The target is a DUF3783 domain-containing protein from Clostridium, or possibly one domain of it. The site is largely helical, including a stretch rich in charged and aromatic side chains, with a hydrophobic strand alongside.

Target sequence: MAKSKKCVLAYGLSEEEISKIESQNIKVIEIKNNMTSMTLESIVNEKLDENSYDELPLSEKALIFNGFKDEQLKYTIRYIRGFLQGGVLAVSTPQNNKWTFKYLLEHLIEEREWYHTQQKGRK

The binder is a nanobody, and the first lead is: EVQLVESGGGLVQPGRSLTLSCAASGFIFEIAAMGWYRQAPGKQRELVAAITYDSPYYADSVKGRFTISRDNAKNSIYLQMNSLRPEDTALYYCAARLLYGAGEDYWGQGTQVTVSS

Here is the predicted structure of the unmutated complex.
Amino acid sequence: MAKSKKCVLAYGLSEEEISKIESQNIKVIEIKNNMTSMTLESIVNEKLDENSYDELPLSEKALIFNGFKDEQLKYTIRYIRGFLQGGVLAVSTPQNNKWTFKYLLEHLIEEREWYHTQQKGRK
Amino acid sequence: EVQLVESGGGLVQPGRSLTLSCAASGFIFEIAAMGWYRQAPGKQRELVAAITYDSPYYADSVKGRFTISRDNAKNSIYLQMNSLRPEDTALYYCAARLLYGAGEDYWGQGTQVTVSS
Repeated sequence: MAKSKKCVLAYGLSEEEISKIESQNIKVIEIKNNMTSMTLESIVNEKLDENSYDELPLSEKALIFNGFKDEQLKYTIRYIRGFLQGGVLAVSTPQNNKWTFKYLLEHLIEEREWYHTQQKGRK
Repeated sequence: EVQLVESGGGLVQPGRSLTLSCAASGFIFEIAAMGWYRQAPGKQRELVAAITYDSPYYADSVKGRFTISRDNAKNSIYLQMNSLRPEDTALYYCAARLLYGAGEDYWGQGTQVTVSS
């Protein structure tokens, strides 16, 4: 279900950045700070729990792509990179969409710097 | 299917330069962390340089001599190796880590660099 729904989950983006993505006829679901304890699956399915709350780094930007075909995803990322640098980009998977957004984001930040652990990258 | 194809290795004299290339396919290049690793005979494979998005990282032994670069339009990374030393002799592998949180690593077959005095 969640995998078949094409959307971008956006955290930490400005309204202008979100509007630029939406101008490409792409659904954006904004992840707000009160949603970070929700699972990715719940957010994609819009089963929003307004009582969810957790703390995350305010300066981090994240984009999670759900339900994109590979060619569509490449075009979309190239377009986004024209106005958004840094942050973390990922795709949803059957495994990670069971994770809370907080856990996924923390994990992606660590993976962005995987070379610091060298032991893991040498396998 | 993921493919990483290295090229540019060879036999060179100390002090010379080589450029390695790695062409990638079968995954979304823009969301992968890419790197060069090397393995000398009888030694463990070690990181040489990495690039996540536009942020490069270098092992201390190659800083100032090697430069990693990334061309998203060509789905490729490069390693410019200057001032080569005999201890740089190794099989150089292109590697990719897909940034999905599940941590899958992919490896090329390697390209040999031999620096002989």

All structures and outcomes here are computed, so treat them as plausible predictions that no experiment has checked. Numbering runs sequentially along each chain and follows no antibody scheme.

The binder's Gly101, in CDR3, hydrogen bonds through its backbone to target His107 and Glu111. What does G101L do? The design comes out behind in the prediction, with no dependable placement on the target. This part of the loop may need glycine's small size or flexibility.

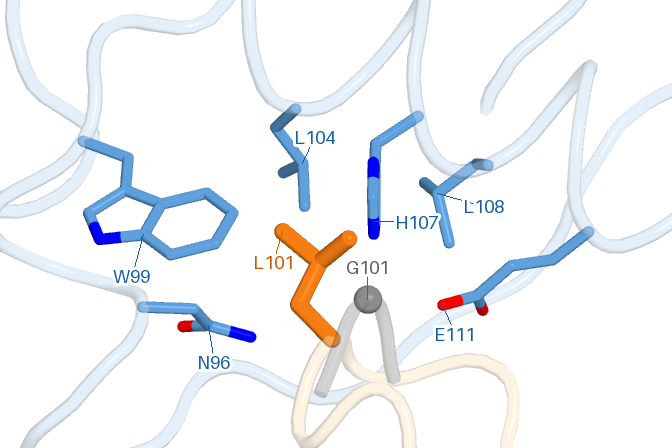
G101L near target His107 and Glu111, with the old side chain gray, the new one orange and target residues blue. In every panel, a dashed line is a polar contact in that particular model; the description keeps to bonds found in a majority of the models.

How does L99K fare, given that CDR3's Leu99 rests against target Glu111? It gives a poorer predicted binder whose pose is uncertain. Lysine might seem a match for glutamate, but the position probably favors nonpolar packing over a partly buried charge.

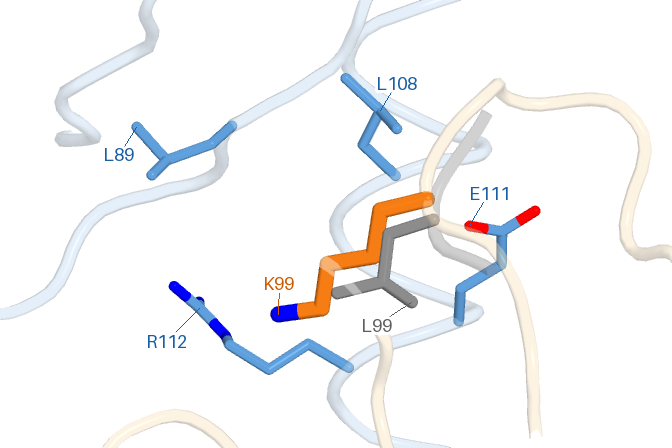
L99K among target Leu89, Leu108, Glu111 and Arg112.

The binder's Leu98 only grazes target Glu111. What happens when L98G removes its side chain? The design falls behind the current lead in the prediction and cannot be placed reliably. So slight a contact does not explain the loss, though glycine may loosen CDR3.

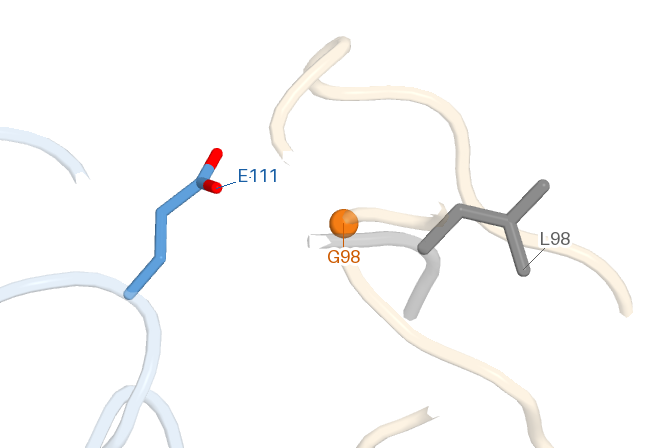
L98G laid onto the earlier design's pose, beside target Glu111.

And if L98I replaces that same lightly touching leucine with its isomer? The prediction is about level, so Leu98 stays. Isoleucine also just brushes target Glu111, suggesting that either bulky side chain can support the loop.

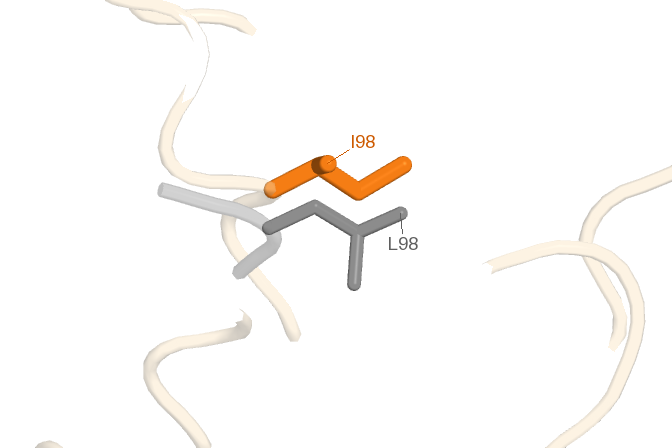
L98I, with no target residue close enough to be drawn.

In CDR2, Tyr57 lies against target Tyr115. What comes of Y57I? This design is a poorer predicted binder, with no clear docking position. A short, branched side chain probably cannot replace the reach and flat face of a ring.

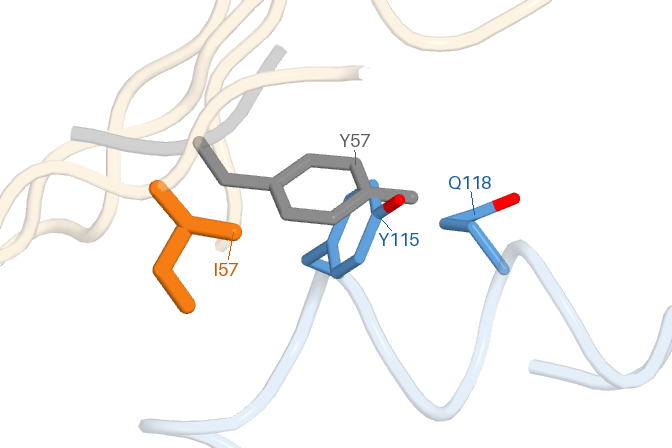
Y57I near target Tyr115 and Gln118.

CDR2's Thr52 touches target Arg112 and hydrogen bonds to its backbone. Where does T52D land? It lands behind in the prediction, and its contacts are uncertain. Despite the nearby arginine, aspartate may fit badly because it cannot donate a hydrogen bond as threonine can, and its charge is costly to bury.

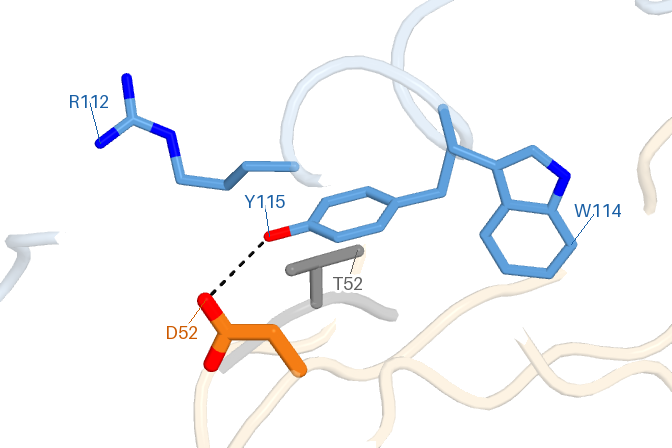
T52D with target Arg112, Trp114 and Tyr115.

What about G101H, at the binder glycine whose backbone bonds to target His107 and Glu111? The result is a poorer predicted binder without a settled pose. A polar ring fares like leucine, which points to bulk or backbone geometry as the likely problem.

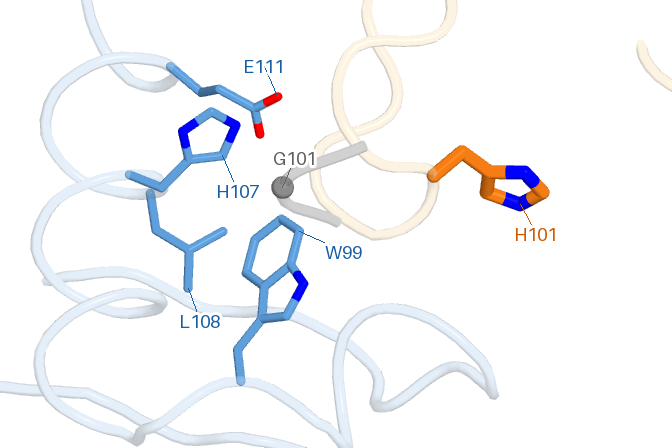
G101H laid onto the earlier design's pose, near target Trp99, His107 and Glu111.

Y57F removes the hydroxyl from the binder ring that meets target Tyr115. Does that matter? The design ties roughly with the current lead, which keeps Tyr57. Phe57 contacts target Tyr115, His116 and Gln119, and binder Tyr53 picks up target Val88. Read alongside Y57I, this suggests that the ring matters more than its hydroxyl.

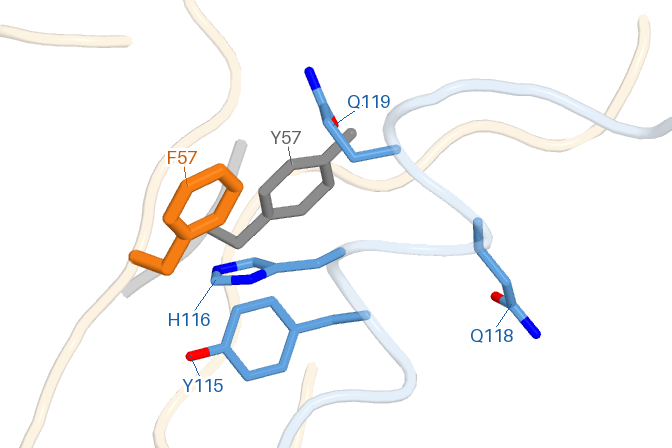
Y57F beside target Tyr115, His116 and Gln119.

CDR3's Arg97 leans on target Trp114 but sits near the like charge of target Lys120. How does R97L turn out? It comes out far behind in the prediction, with no trustworthy pose. Arginine's long chain and flat, charged tip suit a tryptophan ring, and losing that pairing probably outweighs any relief from repulsion.

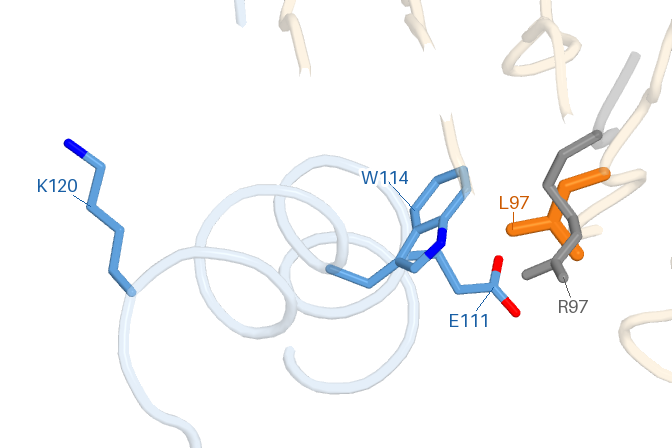
R97L with target Glu111, Trp114 and Lys120.

Ala33, in CDR1, also touches target Trp114. What follows from A33V? The design comes out ahead in the prediction and becomes the current lead. Val33 reaches target Arg112 and Tyr115 as well as Trp114, so its extra methyl groups likely fill spare room against the helix.

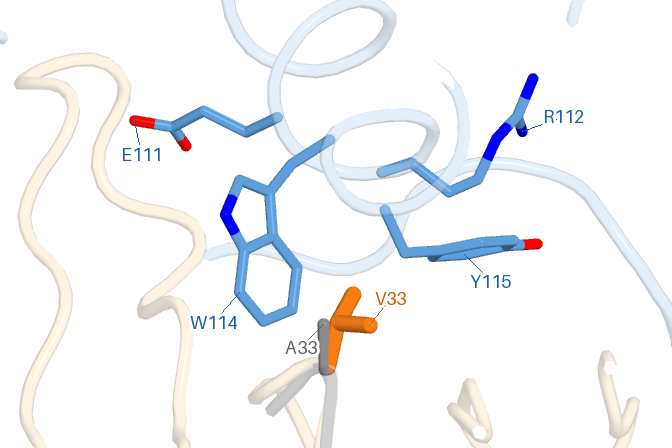
A33V against target Arg112, Trp114 and Tyr115.

In this lead, CDR1's Ile31 covers target Leu89, Ala90 and Val91. What is the effect of I31S? It makes a far poorer predicted binder that lacks a reliable placement. Small, polar serine presumably cannot cover this hydrophobic strand.

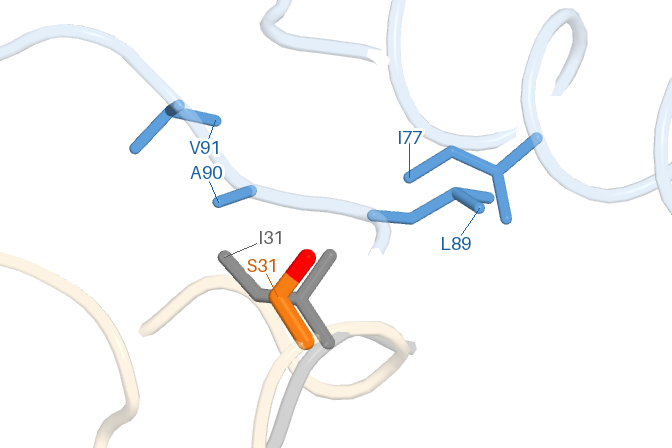
I31S laid onto the earlier design's pose, near target Ile77, Leu89, Ala90 and Val91.

Binder Leu99 now meets target Glu111 and Arg112. How does L99M compare? It is a better predicted binder, and the swap joins Val33 in the current lead. Met99 keeps both contacts and adds target Leu108, although binder Ala102 loses a backbone hydrogen bond to Glu111. Flexible like lysine but uncharged, methionine may settle further into a nonpolar recess.

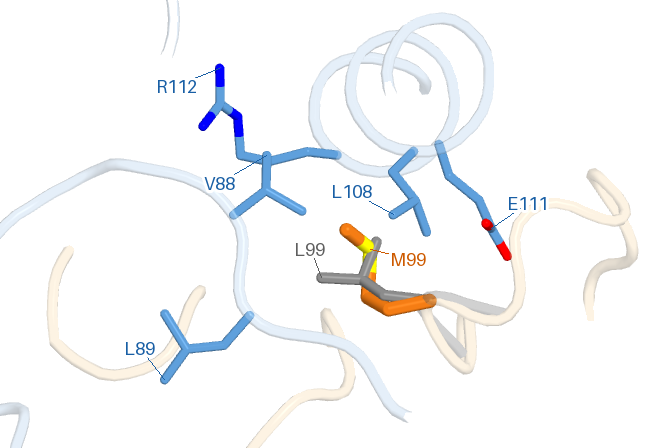
L99M among target Leu108, Glu111 and Arg112.

CDR3's Tyr100 rests on target Val91 and Thr93, while its backbone bonds to target Asn96 and Glu111. What does Y100N bring? The prediction puts it ahead, and it is carried forward. Asn100 keeps the backbone bonds without the ring's packing. Binder Ala102 regains its bond to Glu111, while binder Ile31 loses touch with Val91. A smaller residue may let the loop's backbone seat more comfortably.

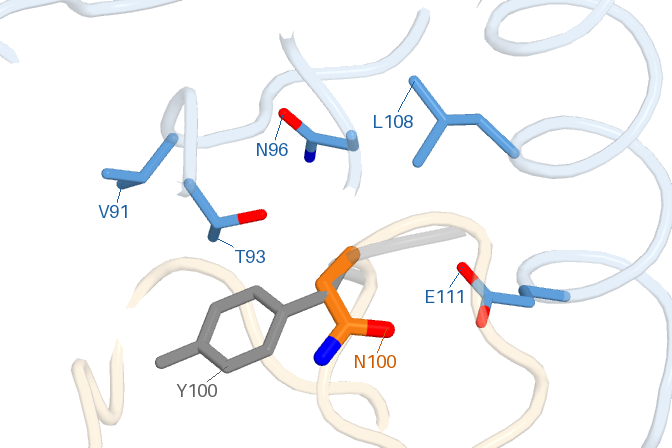
Y100N near target Val91, Thr93, Asn96 and Glu111.

Binder Asn100 holds target Asn96 and Glu111 through its backbone. Does N100K change the picture? The prediction hardly moves, and Asn100 stays. Lys100 makes the same bonds, though binder Ala102 loses its bond to Glu111. The position seems to work mainly through its backbone, and the Ala102 bond alone is unlikely to explain asparagine's advantage over tyrosine.

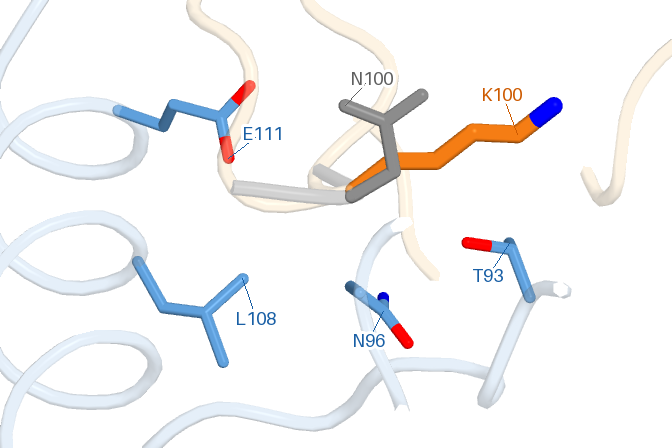
N100K near target Thr93, Asn96 and Glu111.

Ala96, at the base of CDR3, has no steady contact with the target. What does A96V do there? It comes out about even and is not kept. Val96 skims target Trp114, binder Ala95 meets the same ring, and binder Met99 reaches target Val88. These added contacts bring no clear predicted benefit.

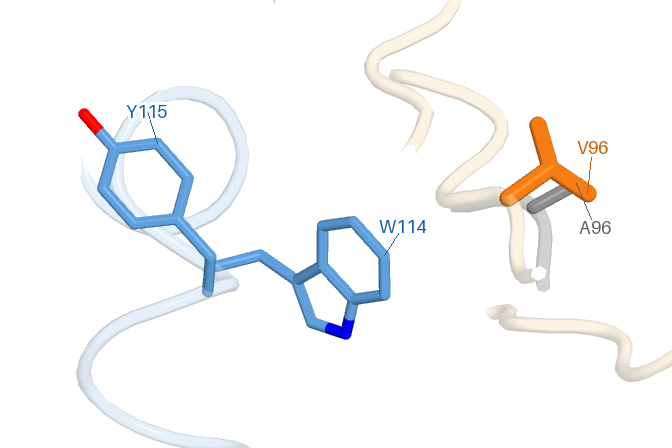
A96V with target Trp114 and Tyr115.

In the current lead, Gly101 bonds through its backbone to target Glu111. How does G101S, a modest step up in size, fare? It comes out behind in the prediction. Ser101 keeps that bond, touches target Asn96 and Trp99, and hydrogen bonds to Asn96, while binder Val33 regains target Arg112. However, binder Asn100 loses its backbone bond to Asn96. Even a small side chain appears to disturb the loop's fit.

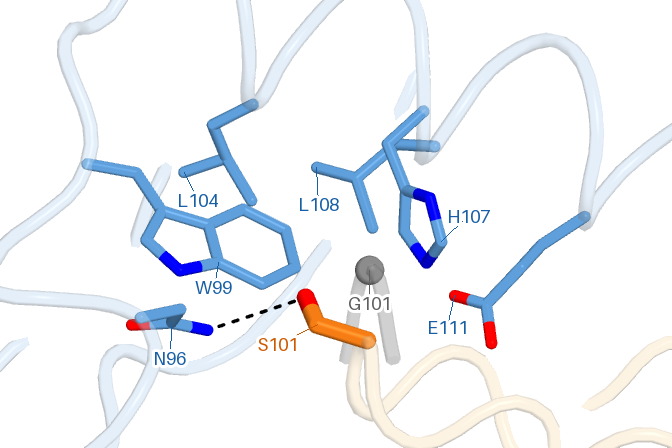
G101S beside target Asn96, Trp99 and Glu111.

CDR1's Glu30 lies along target Lys74 and Ile77. What happens when E30L removes its charge? The design is about level in the prediction, so Glu30 remains. Leu30 touches the same residues, suggesting that the charge is dispensable. Elsewhere, binder Tyr37 hydrogen bonds to target Trp114, binder Ala95 contacts that ring, and binder Met99 meets target Val88, while binder Ile28 loses target Asp70.

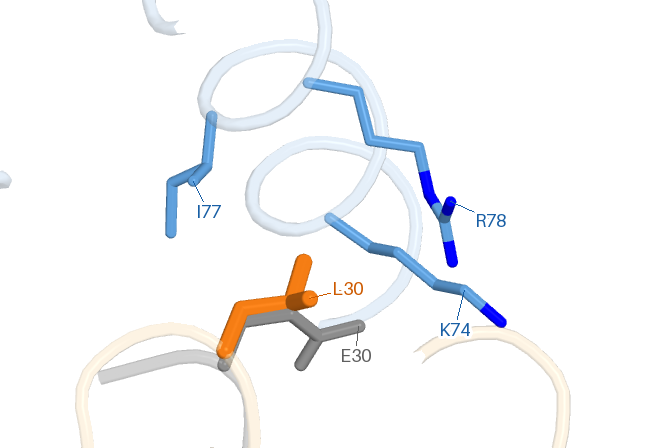
E30L near target Lys74, Ile77 and Arg78.

The best design overall carries A33V+L99M+Y100N. It comes out far ahead of the start in the prediction, and its interface is modelled with moderate confidence.

Its sequence: EVQLVESGGGLVQPGRSLTLSCAASGFIFEIAVMGWYRQAPGKQRELVAAITYDSPYYADSVKGRFTISRDNAKNSIYLQMNSLRPEDTALYYCAARLMNGAGEDYWGQGTQVTVSS

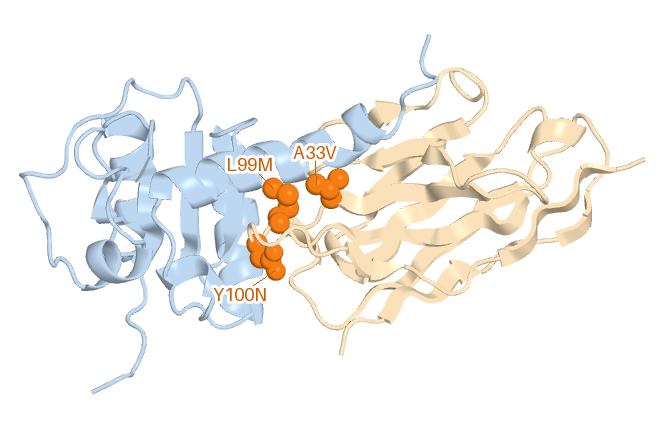
The final complex, with the target pale blue, the binder pale orange and the side chains changed by A33V+L99M+Y100N as orange spheres.

What does this target want from a binder? The predictions favor a CDR3 whose backbone, from positions 100 to 103, hydrogen bonds to target Glu111, with glycine at 101 and asparagine or lysine in preference to tyrosine at 100. Nearby, they favor Arg97 against target Trp114 and Met99 reaching target Leu108. In the other loops, they favor hydrophobic Ile31 on the target's strand, valine at 33 against target Tyr115, and an aromatic ring at 57.

Binder positions 30, 96 and 98 tolerate the aliphatic swaps tried. The predictions argue most strongly against serine at 31 and leucine at 97, and also against aspartate at 52, isoleucine at 57, glycine at 98, lysine at 99 and every side chain tried at 101.